# A Nanobody Against 2,3-Dihydro-2,3-dihydroxybenzoate Dehydrogenase

The target, 2,3-dihydro-2,3-dihydroxybenzoate dehydrogenase from Burkholderiales: MSLSTFEGKSVLVVGGGTRDGIGFATAQMLAEQGARIALADLDGERVRELVADLPGGERHSAHALDVTDEAAIAHVVEAVVQNHGALDGLVVAAGLYSPESFTTTSRATWDRMFAVNATGAFLVSQTVAKHMLERGRGRIVLVASIGARQPQLTAAAYGASKAAVIQLGRYMALELARKNITVNIVCPGSTATSMMGTDPVRHEIAINGNLAQWRLGIPLGRMAQAADQAAAITFLLGETGRHITGQVVTVDGGQSFL

The starting binder, a 119-residue nanobody: QLQLQESGPGLVKPSETLSLTCTVSGGSVSDIGFSWGWIRQPPGKGLEWIGHIYDDGKTKYEPSLENRVTISVDTSKNQFSLKLSSVTAADTAVYYCARISYAAESLHRGQGTLVTVSS

Predicted starting complex, target first:
Amino acid sequence: MSLSTFEGKSVLVVGGGTRDGIGFATAQMLAEQGARIALADLDGERVRELVADLPGGERHSAHALDVTDEAAIAHVVEAVVQNHGALDGLVVAAGLYSPESFTTTSRATWDRMFAVNATGAFLVSQTVAKHMLERGRGRIVLVASIGARQPQLTAAAYGASKAAVIQLGRYMALELARKNITVNIVCPGSTATSMMGTDPVRHEIAINGNLAQWRLGIPLGRMAQAADQAAAITFLLGETGRHITGQVVTVDGGQSFL
Amino acid sequence: QLQLQESGPGLVKPSETLSLTCTVSGGSVSDIGFSWGWIRQPPGKGLEWIGHIYDDGKTKYEPSLENRVTISVDTSKNQFSLKLSSVTAADTAVYYCARISYAAESLHRGQGTLVTVSS
Repeated sequence: MSLSTFEGKSVLVVGGGTRDGIGFATAQMLAEQGARIALADLDGERVRELVADLPGGERHSAHALDVTDEAAIAHVVEAVVQNHGALDGLVVAAGLYSPESFTTTSRATWDRMFAVNATGAFLVSQTVAKHMLERGRGRIVLVASIGARQPQLTAAAYGASKAAVIQLGRYMALELARKNITVNIVCPGSTATSMMGTDPVRHEIAINGNLAQWRLGIPLGRMAQAADQAAAITFLLGETGRHITGQVVTVDGGQSFL
Repeated sequence: QLQLQESGPGLVKPSETLSLTCTVSGGSVSDIGFSWGWIRQPPGKGLEWIGHIYDDGKTKYEPSLENRVTISVDTSKNQFSLKLSSVTAADTAVYYCARISYAAESLHRGQGTLVTVSS
């Protein structure tokens, strides 16, 4: 069995501008397997720095991208196709989160969660899918969250926006399957970042849970690393995922069982 | 928008009670789903959790400190407070107040205030 090589494959990763984030970890893993990466994020300077750290550095490209800007999306996708020759894979890992109690969530917060998390995923996916349809091939992974299906206090706008991403992906999978395009959703649970990995409250919250706030812990007894999410995403994008479409894959150490 | 500001004496004598107040703006100590807590950083050491108070008034304290710690809320002033009794030099630290979001798995903390325990 080929353990998946991405030699000759081009993958756009949207939301890759955080060094310890899921997007960048996925870009690293794909690049280690020979992929040519287009890394996109709102922070163009950060993305240029991160691309330089990918294995095979000069073959990759960096793009500033606001996922709510349709013209910018079209420009970036066109540039990637021209520079890389094709676009074989898409990872949509961009997202925004702001904790607010349901009764005090402003309309502005609600709209912003949806604009970035749901509409952004839609706009990016639509633009890339049009290119993939012309080629008759593609692999798409949307990053949602266990919060899309397991309610948690202070996460109503976020959870609703991520639930929309799940259904968007399932509808895309149905419509694009006959054109040899797969679409899957990964739902991460609690995932460690280096900036927050030394916070004692965060470790207690994530691993042990908190019944006073109706928060379950993680049965595996550890937080996921960004690389754990990247492994699932990479599996779905490669030849290992060629018969998997429309699926919601939860990578949460047993946190939700959904 | 959310701002947390610590206040209280910077110097406390051994055996006395360390008392700090956190004033909250851009949010409410009564907001459902959050808890309000205190952490500290002794000189040359990492962050240490002290405890927190939930939106329903229940508290949870670090077991080694629980006999000396009281955290309380004053909803009329939008404040919460820390009292740590019987202090010693080992309680010298920078003290931070924080809002804890369990869904975000994050802390939003204040700037911190140094409290020195010295005769």

The site combines target loops around Tyr97, Thr154, Ser190 and Gln213 with a helical stretch carrying Val201, Arg202 and Ile205. The binder meets it with its three complementarity-determining regions (CDRs) and some framework. Numbering is sequential along each chain and follows no antibody scheme. All structures and outcomes here come from computation, not measurement.

## CDR3 and CDR1 beside the target's Gln213 loop

Round 1 makes the CDR3 replacement Tyr102→Asn; predicted binding is enhanced, and the variant becomes the current lead. Tyrosine lies against target Ile205, Asn210 and Gln213. Asparagine keeps its hydrogen bond to Asn210, adds one to the Gln213 backbone, and engages target Arg215 through packing and its own backbone. Binder Ile39 now reaches target Val201. The compact amide may let the loop settle differently.

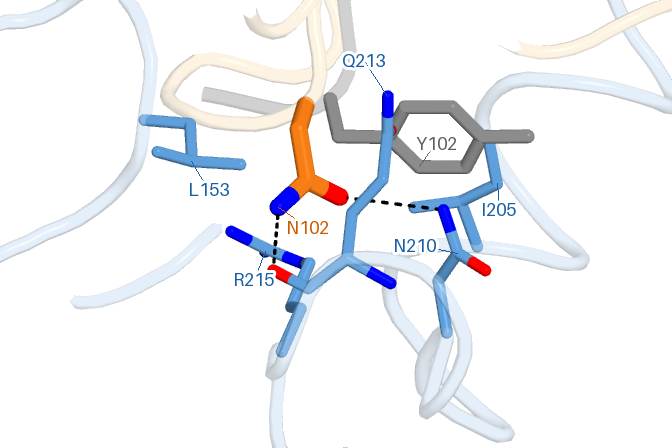
Tyr102→Asn near target Asn210, Gln213 and Arg215, with the old side chain gray, the new one orange and target residues blue. Here and below, any dashes link polar atoms that lie close in one sampled model; some don't hold up in repeat predictions, and the text doesn't count them.

Round 2 evaluates Asp31→Gln, Phe34→Tyr and Ser35→Tyr in CDR1, and the result is a far looser predicted binder than the current lead. Beforehand, binder Phe34 rests on target Pro99, Glu100 and Thr154, while Asp31 and Ser35 only graze the target. The added bulk may crowd this edge, but the variant cannot be placed reliably. It is discarded.

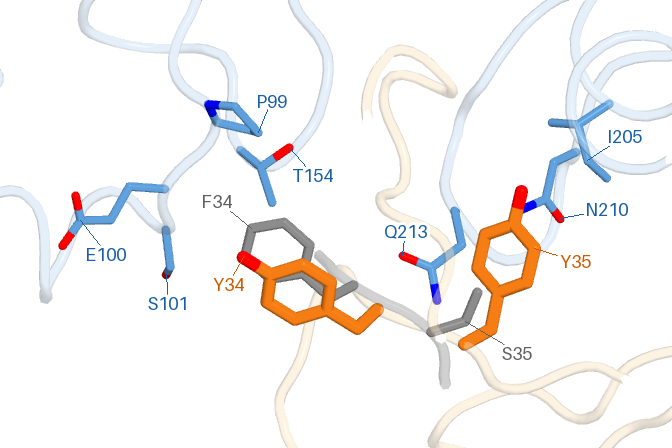
Phe34→Tyr and Ser35→Tyr near target Pro99, Thr154 and Gln213.

In round 3, for the binder carrying Asn102→Tyr and Ala104→Ser, modelled association is disfavored, and the current lead stands. Serine touches target Tyr97, but the returning tyrosine lacks asparagine's hydrogen bonds to target Asn210 and Gln213. This agrees with round 1, although either replacement could be responsible.

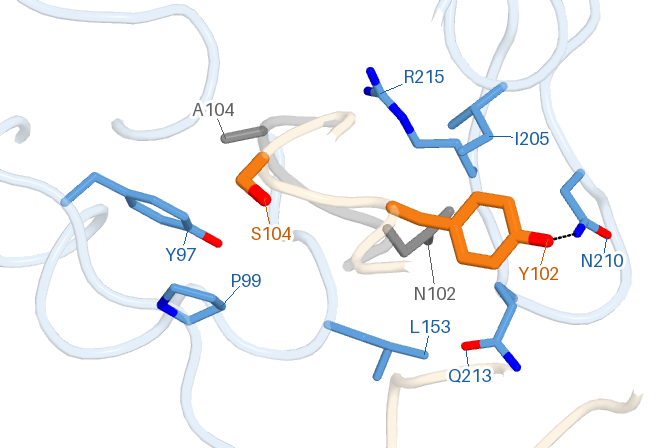
Asn102→Tyr and Ala104→Ser near target Tyr97, Asn210 and Gln213.

## CDR3 and CDR2 across the loops and helix

If we introduce Ala104→Phe and Leu107→Tyr in round 4, we see tighter predicted binding, and both are kept. Alanine hardly reaches the target, whereas phenylalanine nestles among target Tyr97, Pro99, Ala155 and Tyr158, a largely nonpolar pocket suited to a ring. Binder Tyr107 preserves leucine's contact with target Val201 and Arg202 and adds a hydrogen bond to Asp199. Both changes plausibly contribute.

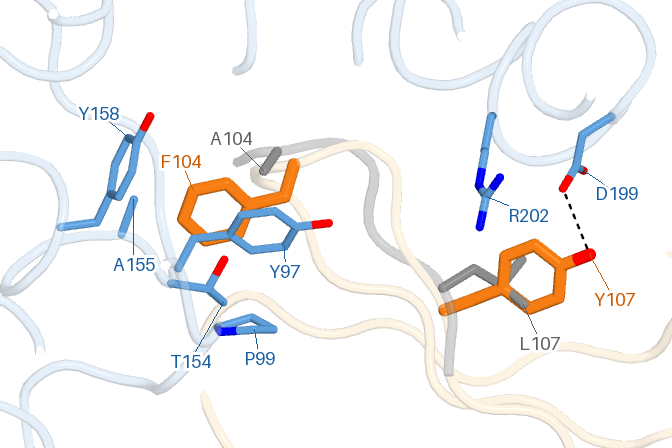
Ala104→Phe and Leu107→Tyr near target Tyr97, Tyr158 and Asp199.

For the round 5 variant, with Tyr54→Asn in CDR2 and Ser101→Ala and Asn102→Tyr in CDR3, we expect stronger binding, and all three enter the current lead. Binder Asn54 keeps the hydrogen bond to target Asn210 with less bulk, and binder Ala101 stays against target Pro99. The ring at 102 spreads over target Ile205, Gly209, Asn210 and Arg215, while binder Gly33, Ser35 and Asp55 gain hydrogen bonds to target Gln213. Tyrosine may suit these new surroundings, or its companions may offset a cost.

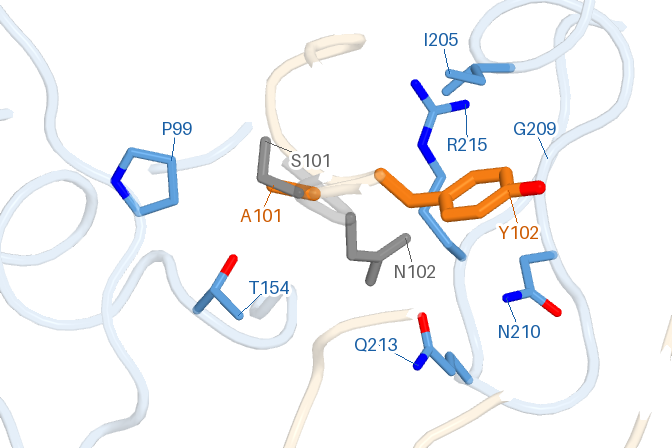
Asn102→Tyr and Ser101→Ala near target Pro99, Ile205 and Arg215.

Round 6 combines Tyr102→Thr and Tyr107→Trp; predicted binding is greatly diminished, and neither is kept. Threonine hydrogen-bonds to target Gln213 but abandons Ile205, Gly209 and Asn210. Tryptophan still touches target Asp199 and Val201, yet loses the Asp199 hydrogen bond and the Arg202 contact. Losses at either position could explain the decline.

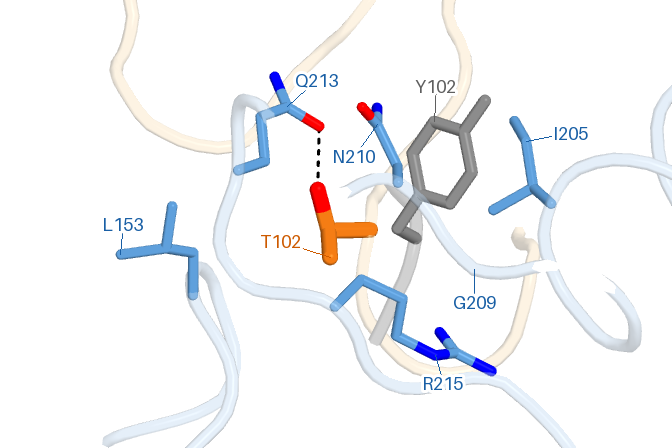
Tyr102→Thr near target Ile205, Gln213 and Arg215.

In round 7 it is Tyr107→Phe alone that is evaluated, giving a looser predicted binder, so tyrosine stays. Without its hydroxyl, the ring retains target Val201 but loses Asp199 and Arg202. A hydrogen bond donor positioned to reach that carboxylate appears to matter.

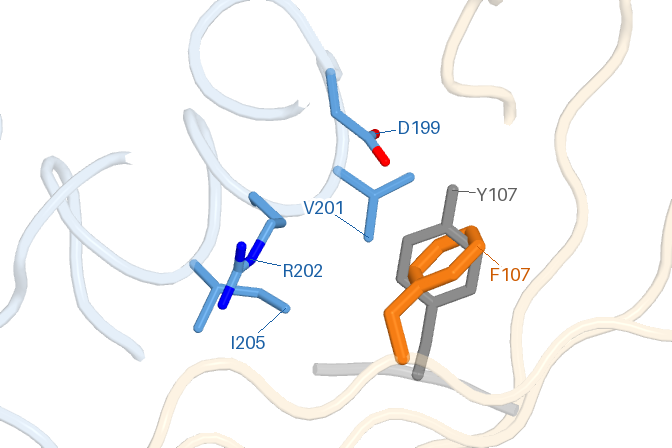
Tyr107→Phe near target Asp199, Val201 and Arg202.

## Around the target's Pro99 and Ser190

For the binder carrying Phe34→Thr in round 8, computed association is strongly disfavored, and the current lead is unchanged. The backbone still hydrogen-bonds to target Gln213, but threonine does not cover target Pro99, Glu100 and Thr154 as the ring does. Lost packing is the likely cost.

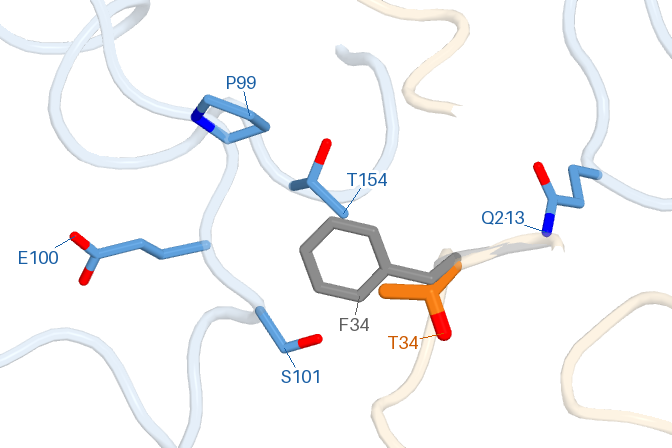
Phe34→Thr near target Pro99, Glu100 and Thr154.

If we introduce Phe34→Thr with Glu105→Asp in round 9, we see tighter predicted binding than the current lead's, and the pair is adopted. Threonine again offers only its backbone bond. Aspartate, in CDR3, keeps the hydrogen bond to target Ser190 and the salt bridge to Arg215, while releasing Arg202 and Ile205. Binder Arg99 now lies against target Pro99 and bonds to its backbone.

Comparison with round 8 credits aspartate for the recovery, at least alongside Thr34. Its shorter side chain may shift CDR3 so that binder Arg99 covers surface vacated by phenylalanine.

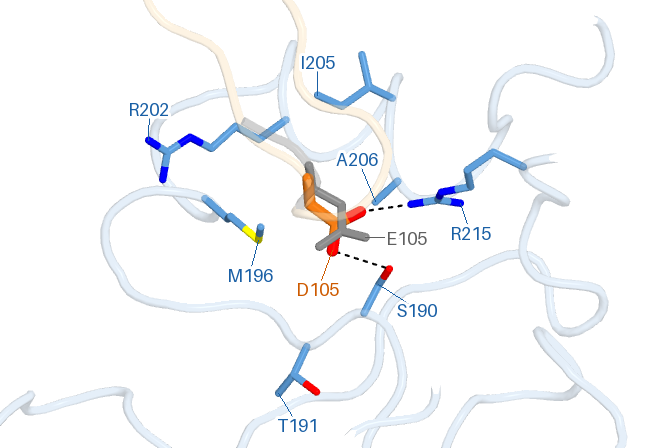
Glu105→Asp near target Ser190, Ala206 and Arg215.

For the Thr34→Ala and Ser106→Asn variant of round 10, we expect much weaker binding, and it is set aside. In the current lead, position 34 meets target Gln213 through its backbone, and position 106 merely brushes target Tyr97 and Ile205. No dependable binding geometry emerges, and the earlier contacts do not explain the loss.

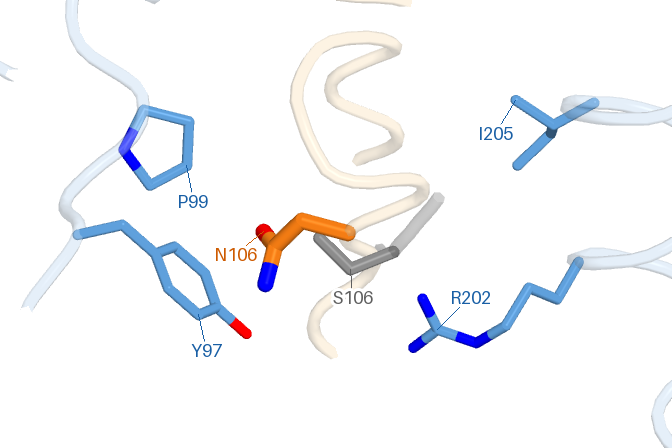
Ser106→Asn near target Tyr97 and Ile205.

Round 11 brings Ile32→Leu, Phe104→Ile and Asp105→Glu; modelled binding is sharply diminished, and none is retained. Leucine preserves the CDR1 backbone bond to target Ser101. Isoleucine at 104 touches only Tyr97 of the target pocket. Glutamate keeps the salt bridge, but binder Arg99 leaves target Pro99. An underfilled pocket and a shifted CDR3 are both possible causes.

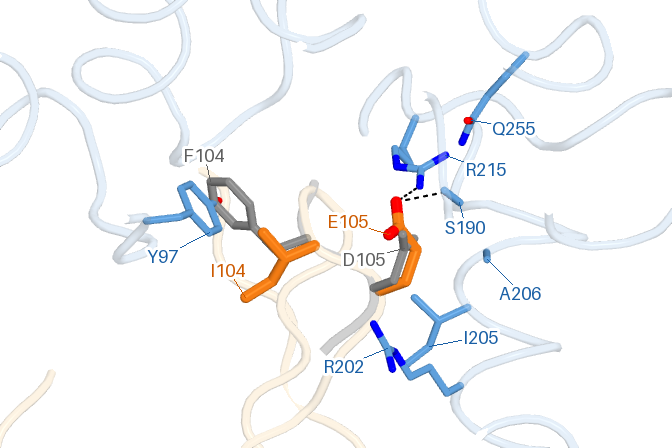
Asp105→Glu and Phe104→Ile near target Tyr97, Ser190 and Arg215.

## The CDR2 edge, CDR1 and the aromatic pocket

Round 12 evaluates Asp55→Gly in CDR2, and the result is a far looser predicted binder, so aspartate remains. Glycine forfeits the hydrogen bond to target Gln213, and binder Arg99 again loses target Pro99. Aspartate may therefore steady the interface beyond its own contact.

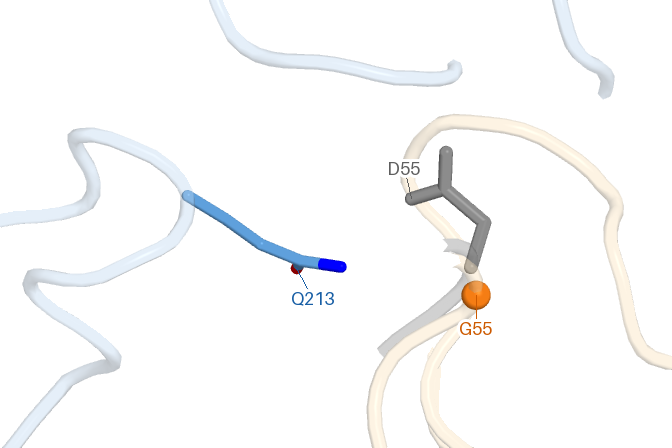
Asp55→Gly near target Gln213.

For the binder carrying Lys60→Tyr in round 13, predicted association is strongly disfavored, and lysine is retained. This CDR2 residue hydrogen-bonds to the backbone of target Gly209. A rigid ring may be unable to copy its flexible reach, though the variant's placement is too uncertain to tell.

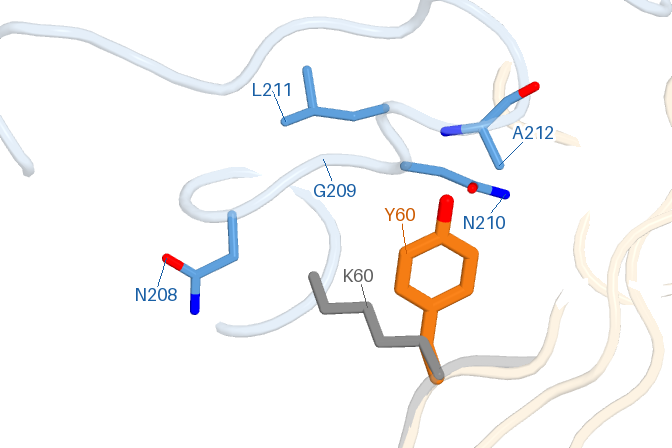
Lys60→Tyr laid onto the earlier design's pose, near target Asn208, Gly209 and Asn210.

If we introduce Gly33→Thr and Phe104→Tyr in round 14, we see much looser predicted binding, and both are dropped. Threonine touches target Ser101, but CDR1 loses its backbone hydrogen bonds to that serine and to target Gln213. Tyrosine retains target Tyr97 and Tyr158 while losing Pro99 and Ala155. CDR1 may need glycine's flexibility, the pocket may resist a hydroxyl, or both.

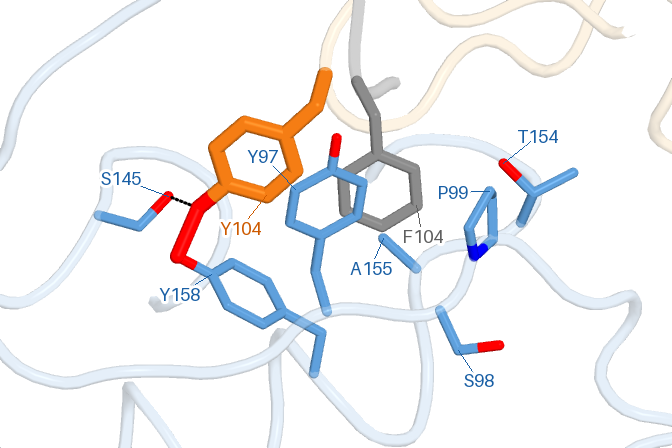
Phe104→Tyr near target Tyr97, Pro99, Ala155 and Tyr158.

## The interface as a whole

The best design is that of round 9, predicted to bind far better than the start. It carries Phe34→Thr, Tyr54→Asn, Ser101→Ala, Ala104→Phe, Glu105→Asp and Leu107→Tyr.

Its sequence: QLQLQESGPGLVKPSETLSLTCTVSGGSVSDIGTSWGWIRQPPGKGLEWIGHINDDGKTKYEPSLENRVTISVDTSKNQFSLKLSSVTAADTAVYYCARIAYAFDSYHRGQGTLVTVSS

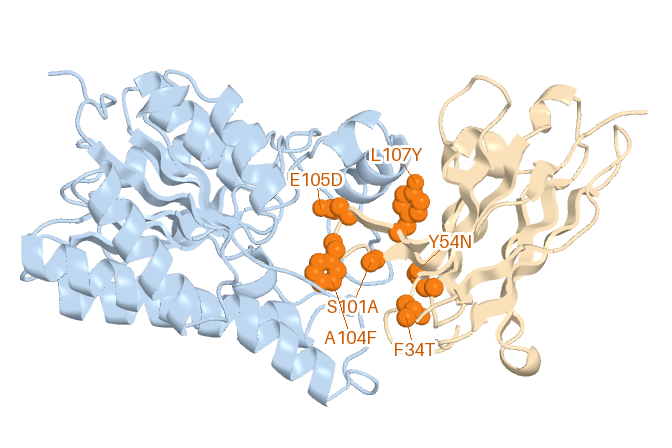
The final complex, with the target pale blue, the binder pale orange and side chains that differ from the start as orange spheres.

The predictions favor a CDR3 that combines aromatic packing with well-placed polar groups. Phenylalanine at 104 fills the pocket between target Tyr97 and Tyr158, and tyrosine at 107 offers a hydroxyl to target Asp199. Aspartate at 105, paired with threonine at 34, holds target Ser190 and Arg215. Position 102 accepts asparagine or tyrosine in different settings. Target Pro99 seems best covered, whether by binder Phe34 or Arg99. In CDR2, Asp55 and Lys60 provide polar anchors to target Gln213 and Gly209.

The predictions disfavor removing those anchors or the hydroxyl at 107, and shrinking Phe34 to threonine on its own. With less certainty, because the replacements come in groups, they also discourage extra bulk in CDR1, threonine at 102, isoleucine or tyrosine at 104, and tryptophan at 107.